# Mutating an antibody Fv against PrgN

The target is the bacterial replication control protein PrgN.

Target sequence: MTTNKYVYPHPINLYIISYLDMPVDQFCALYGFIQSTVATWVSRDRKVETLPASFIYALSLASSRDMSFVYEKLLDYQETYLKELEQGQKIKKEIE

Starting Fv, with each chain numbered sequentially: VH: EVQLQESGPSLVKPSQTLSLTCSVTGVSITNFTWNWIRKFPGNKFEYMGYIFDEEAILYNPSLKSRISFTRDTSKNQFYLKLNSVTTEDTATYYCAIGLLYIWGAGTTVTVSS VL: DVVMTQSPVSLPVSLGDQASISCRSSQSYVYSELSNFLHWFLQKPGQSPKLLIYKLSNRASGVPDRFSGSGSGTDFTFKISRVEAEDLGVYFCFQAYSTPGTFGGGTKLEIK

Predicted structure:
Amino acid sequence: MTTNKYVYPHPINLYIISYLDMPVDQFCALYGFIQSTVATWVSRDRKVETLPASFIYALSLASSRDMSFVYEKLLDYQETYLKELEQGQKIKKEIE
Amino acid sequence: EVQLQESGPSLVKPSQTLSLTCSVTGVSITNFTWNWIRKFPGNKFEYMGYIFDEEAILYNPSLKSRISFTRDTSKNQFYLKLNSVTTEDTATYYCAIGLLYIWGAGTTVTVSS
Amino acid sequence: DVVMTQSPVSLPVSLGDQASISCRSSQSYVYSELSNFLHWFLQKPGQSPKLLIYKLSNRASGVPDRFSGSGSGTDFTFKISRVEAEDLGVYFCFQAYSTPGTFGGGTKLEIK
């Protein structure tokens, strides 16, 4: 079941898609996170560097990867995501 | 300036595989997520999914058994394959960058005998 | 799948009128932050869709301030304060919260 995943390519969502085959609400329930808090991180573009270590650890457990692997992957996804946001701003400037 | 251009056959027979290419200029495809969307006759859009890289791909669950996305970074292109097509797959197919900021012109594919 | 129901299907207006388009989701957005995953597009005849409003209420680049979006829960509204001839076409909402992202059925804006 692949419900309640954000279509939006935020680093958290990209990691969940790539390494977990689990809905975000199930992940949150199993590891003790409030789904609305995670949704806020996503919708407000919270930086990976500010995510709680406990969240990184939960992702590492759920995906059977080291915490360093999870953190580095999230940073890679963030780099692309920031470029997408930057291109949106660049397109805006070229039109205006 | 980012531009996207869809290409592929305009006519495909039922049960065959539909293959489409999106050619990208103005940016490297390694810097963004890349989307496929289709518009059926009657103004109904369906989001088909996106590819970030070979590990991070989102498919529409209704298509997951038949669809695959790939990319070729050396050609700056990404691809859609849809297996076992039927007349219900007749649509205009679009590719789009990132958060759907820019769409290609679209390519119309008809599935018929 | 989340069903996005747009109304009206067709919206005839006179130039200079205010236009209001409704989009209703089959599922309630339980958390207010999730309303941010709603976008609005315009497709003019013979053209590709263009993003107008992203994340509920943010205007995309080059979109005049006469266009606005709002809403919460299951009910979302797109408004044009003064319709101009260039605004004609079909408007779509799109929810990006739940996989798969889904579009509304469209509202054709046309002159009386």

All structures and effects here come from computing and comparing predicted interfaces, not from measurement.

## Candidate 1

The mutations are E to L at heavy-chain position 55 (CDR-H2) and Y to R at light-chain position 31 (CDR-L1). The glutamate hydrogen-bonds to target Y19 and pairs with target K73, while the tyrosine rests against target S36.

Predicted binding is stronger, and this becomes the parent. The leucine trades the polar links for packing against target S18, and the arginine hydrogen-bonds to target S36 and T40. Either could explain the gain.

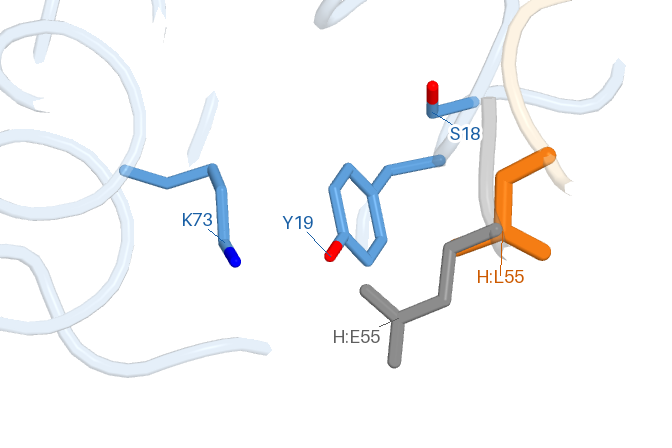
E to L at heavy-chain position 55, with the old side chain gray, the new one orange, and target S18, Y19 and K73 blue. In every panel, a dashed line is a polar contact in that particular model; the description keeps to bonds found in a majority of the models.

## Candidate 2

A to V at heavy-chain position 56 accompanies F to G at light-chain position 37. The alanine grazes target L14, I17 and S18; the phenylalanine sits against target Y8, V42 and S43.

The pair is predicted to be very damaging and is dropped. No reliable pose emerges. Glycine probably leaves a cavity where the ring was, though the valine may also crowd its neighbors.

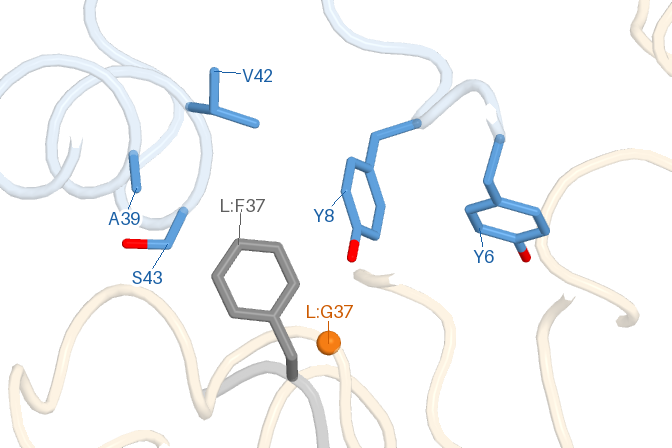
F to G at light-chain position 37, near target Y8, V42 and S43.

## Candidate 3

Three heavy-chain aromatics change: F to V at position 32, Y to F at position 50 and Y to F at position 101. On the target, the first touches E84, Q87 and I91, the second P9, L14 and (by hydrogen bond) N13, and the third G88.

Predicted binding is about the same, so the parent stays. The valine keeps only target E84, heavy-chain F50 lies against target L14 and I17, and heavy-chain F101 still meets target G88. New light-chain hydrogen bonds to target Y8 and Q35 may offset the losses.

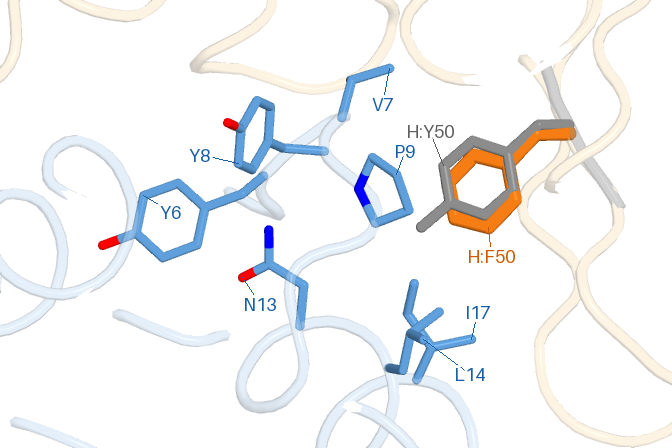
Y to F at heavy-chain position 50, with target P9, N13, L14 and I17.

## Candidate 4

This candidate combines F to N at heavy-chain position 52 with Y to Q at light-chain position 54 and T to W at light-chain position 99. The phenylalanine covers target L14, Y77 and T80, the framework tyrosine brushes target Q89, and the threonine hydrogen-bonds to the backbone of target K5.

It is predicted to bind far more weakly and is discarded. With no trustworthy pose, I can only suspect lost hydrophobic packing or an indole too bulky for its site.

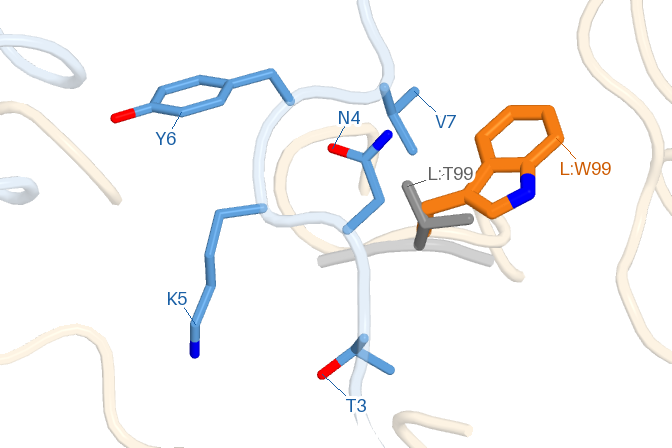
T to W at light-chain position 99, beside target T3 through V7.

## Candidate 5

Y to E at heavy-chain position 101 (CDR-H3) comes with S to A at light-chain position 98 (CDR-L3). The tyrosine lies on target G88, and the serine hydrogen-bonds to target N4.

Predicted binding is much weaker, and the parent stands. The complex cannot be modelled confidently. A carboxylate may substitute poorly for the ring, and alanine lacks the serine's hydroxyl.

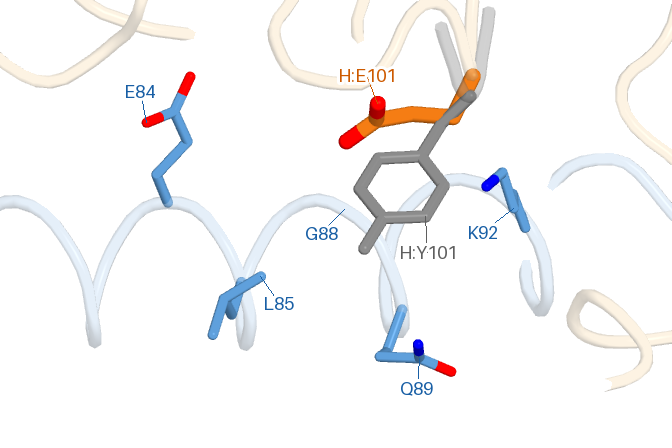
Y to E at heavy-chain position 101, near target E84, G88 and K92.

## Candidate 6

The heavy chain takes L to M at position 55 and I to L at position 57, and the light chain F to K at position 37. The old residues respectively touch target S18, skim target I17, and cover target Y8, V42 and S43.

These mutations are predicted to be severely harmful and are not kept. The pose is uncertain, but since the heavy-chain changes are conservative, the likeliest cause is a charge replacing the ring.

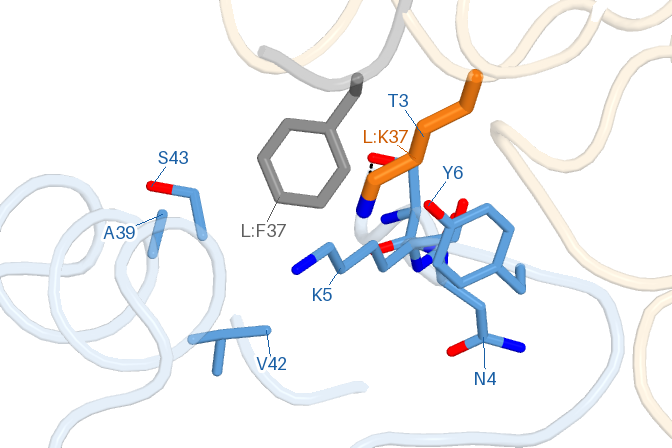
F to K at light-chain position 37, with target Y6, V42 and S43.

## Candidate 7

Both mutations are in the light chain: F to V at position 37 and A to Y at position 96. The ring contacts target Y8, V42 and S43; the alanine touches target V7 and Y8, sharing a backbone hydrogen bond with the former.

The candidate is predicted to bind more weakly and is set aside. Valine reaches only target Y8, while tyrosine keeps the alanine's packing but loses its backbone bond. Both losses plausibly contribute.

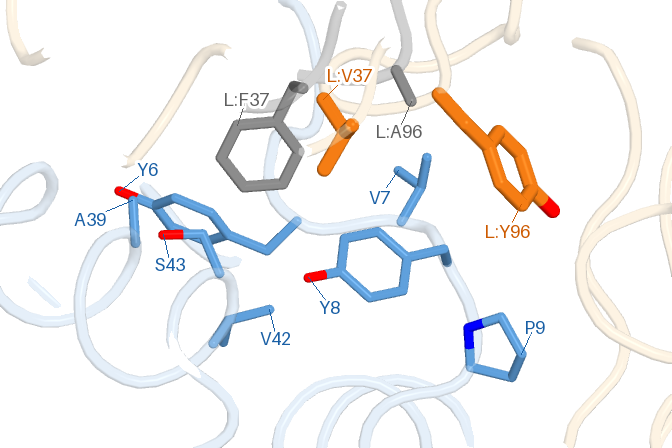
A to Y at light-chain position 96 and F to V at light-chain position 37, with target V7, Y8, V42 and S43.

## Candidate 8

F to Y at heavy-chain position 32 is paired with Y to F at light-chain position 97. The phenylalanine meets target E84, Q87 and I91, and the tyrosine leans on target Y6.

Predicted binding weakens, so neither is retained. Heavy-chain Y32 keeps only target E84, and light-chain F97 hardly reaches target Y6. Valine shed the same heavy-chain contacts in candidate 3 without a net penalty, so that loss alone is an incomplete explanation.

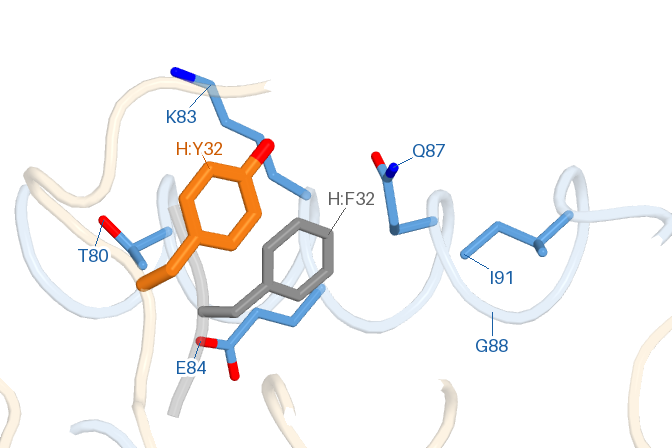
F to Y at heavy-chain position 32, near target E84, Q87 and I91.

## Candidate 9

L to V at heavy-chain position 99 joins T to D at light-chain position 99 and G to L at light-chain position 101. The leucine touches target P9, the threonine bonds to the backbone of target K5, and the glycine grazes target V7.

The set is predicted to be harmful, leaving the parent in place. Valine touches target Y8 and P9, aspartate target N4 and V7, and the new leucine target V7. However, the bond to target K5 disappears, and heavy-chain Y47 and Y50 lose target V7 and P9 respectively, which may outweigh the new packing.

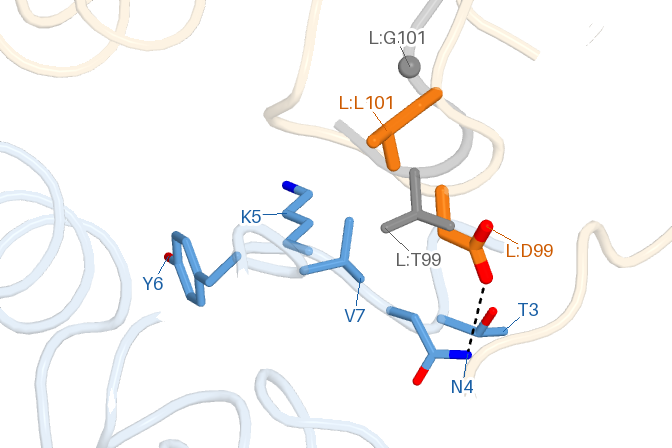
T to D at light-chain position 99 and G to L at light-chain position 101, beside target T3 through V7.

## Candidate 10

Here L to E at heavy-chain position 55 is combined with Y to F at light-chain position 97. The outgoing residues contact target S18 and Y6, respectively.

Predicted binding is far weaker, and both are dropped. There is no dependable pose. Comparison with candidate 8 suggests that the leucine matters, although the starting design did dock with glutamate there.

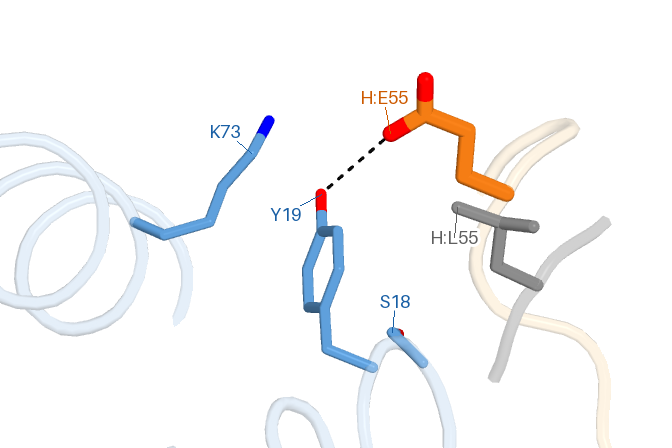
L to E at heavy-chain position 55, with target S18, Y19 and K73.

## Candidate 11

The mutations are N to F at heavy-chain position 31, L to M at heavy-chain position 58 and Y to W at light-chain position 97. The asparagine skims target T80 and E84, the leucine touches target K5 and I17, and the tyrosine meets target Y6.

Together they are predicted to be damaging, and the parent remains. The larger rings may fit poorly, but the pose is too uncertain to tell.

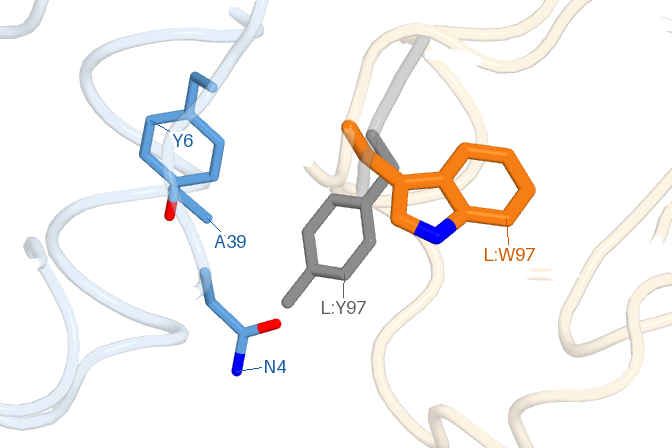
Y to W at light-chain position 97, near target N4, Y6 and A39.

## Candidate 12

L to I at heavy-chain position 58 comes with R to Y at light-chain position 31 and T to E at light-chain position 99. The leucine touches target K5 and I17, the arginine bonds to target S36 and T40, and the threonine to the backbone of target K5.

This candidate is predicted to bind more tightly and becomes the parent. The pose shifts: isoleucine meets target V7 and I17, tyrosine target N4, Q35 and S36, and glutamate target V7. Heavy-chain Y50 gains a hydrogen bond to the backbone of target V7. The benefit may lie in this overall reseating, and the arginine from candidate 1 is evidently dispensable here.

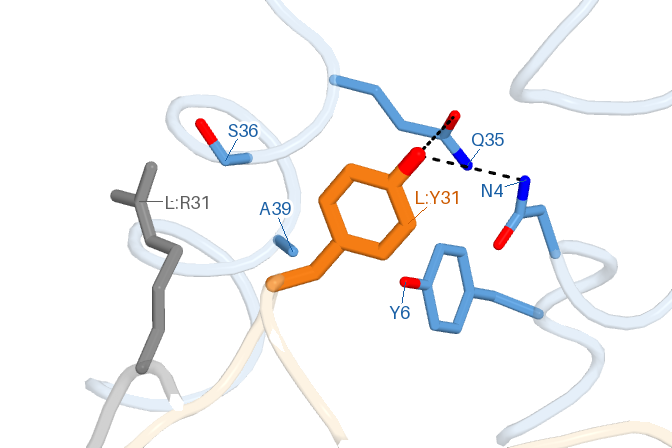
R to Y at light-chain position 31, with the old binder laid onto the new pose near target N4, Q35 and S36.

## Candidate 13

The heavy chain receives I to D at position 29 (CDR-H1) and I to T at position 57 (CDR-H2). The first isoleucine has no consistent target contact, and the second only brushes target I17.

The pair is predicted to be advantageous and is carried forward. Aspartate forms a salt bridge with target K83, while threonine makes no lasting contact. The backbones of heavy-chain N31 and G98 gain hydrogen bonds to target K83 and E84, respectively. The charge pair may anchor the loop against this helix, though the two mutations are never tested separately.

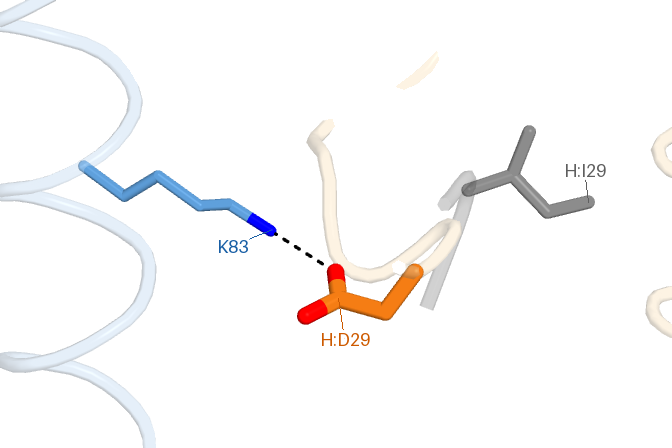
I to D at heavy-chain position 29, with the old binder laid onto the new pose beside target K83.

## Candidate 14

Y to R at heavy-chain position 50 accompanies Y to N at light-chain position 97. The first tyrosine bonds to the backbone of target V7 and covers target P9 and L14; the second rests on target Y6.

Binding is predicted to be much weaker, so the parent is kept. No convincing pose results. Charged or small polar side chains probably cannot replace rings on these largely nonpolar surfaces.

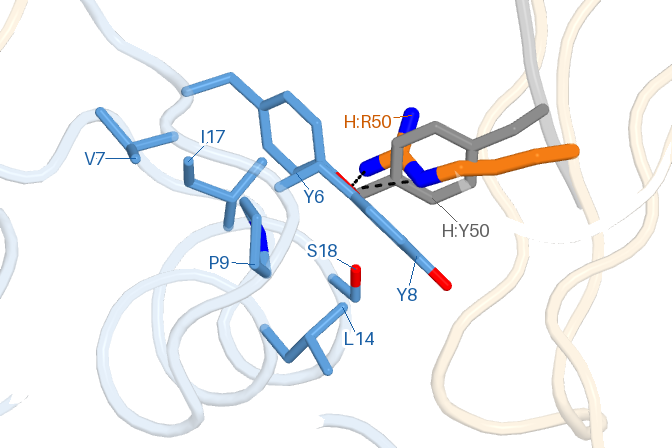
Y to R at heavy-chain position 50, with target V7, P9 and L14.

## Candidate 15

The light chain takes E to D at position 33, Y to F at position 97 and G to S at position 101. The glutamate touches target T40, bonds to target S43 and pairs with target R44. The tyrosine contacts target Y6, and the glycine grazes target V7.

The mutations are predicted to be tolerated, with no clear gain, and are not adopted. Aspartate keeps the salt bridge and moves its hydrogen bond to target T40, which may explain the even result. Phenylalanine only skims target K5 through V7, and serine makes no stable contact.

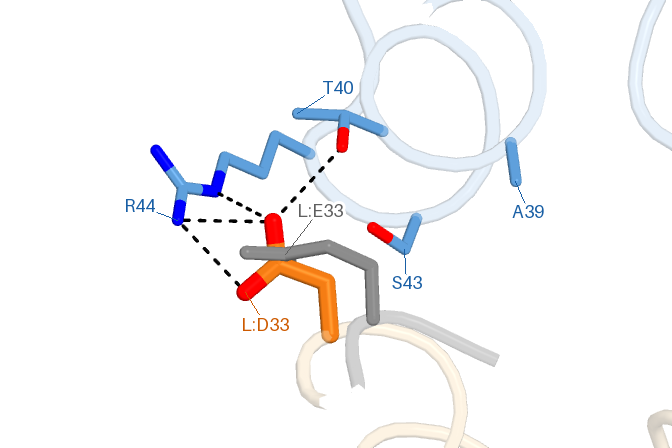
E to D at light-chain position 33, with target T40, S43 and R44.

## What the predictions favor

The best design is candidate 13, predicted to bind far more tightly than the start, with a confidently modelled interface. Its heavy chain carries I to D at position 29, E to L at position 55, I to T at position 57 and L to I at position 58. Its light chain carries T to E at position 99.

Final sequence: VH: EVQLQESGPSLVKPSQTLSLTCSVTGVSDTNFTWNWIRKFPGNKFEYMGYIFDELATIYNPSLKSRISFTRDTSKNQFYLKLNSVTTEDTATYYCAIGLLYIWGAGTTVTVSS VL: DVVMTQSPVSLPVSLGDQASISCRSSQSYVYSELSNFLHWFLQKPGQSPKLLIYKLSNRASGVPDRFSGSGSGTDFTFKISRVEAEDLGVYFCFQAYSEPGTFGGGTKLEIK

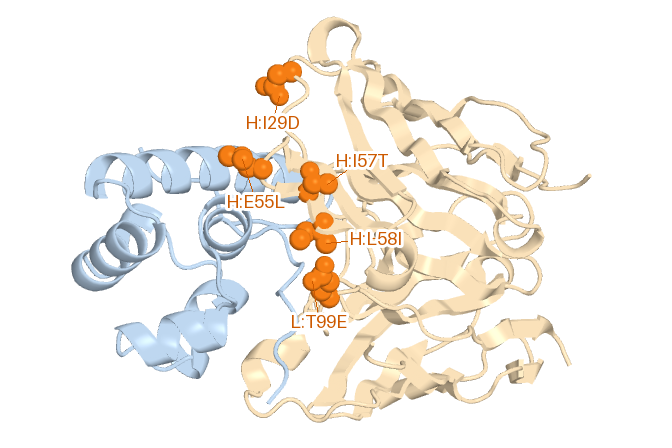
The final complex, with the target pale blue, the binder pale orange, and side chains that differ from the start as orange spheres.

The predictions favor an aromatic core: light-chain F37 against target Y8, V42 and S43, and heavy-chain Y50 and F52 around target L14. Beside it, aliphatic heavy-chain L55 and I58 suit target I17 through Y19. Tyrosine looks safest at light-chain position 97, against target Y6, although phenylalanine is tolerated in one combination.

Acidic side chains are favored at heavy-chain position 29, facing target K83, and light-chain position 33, facing target R44. Not every charge pair is worth keeping, since leucine appears preferable to glutamate at heavy-chain position 55. The final model also holds target E84 through heavy-chain T33 and the CDR-H3 backbone, and target K5 through the backbone of light-chain E99.

The predictions argue against replacing interface rings with charged or small polar residues, shrinking light-chain F37, or adding large rings at light-chain positions 96 and 99. Because every candidate combines mutations, these preferences remain inferences.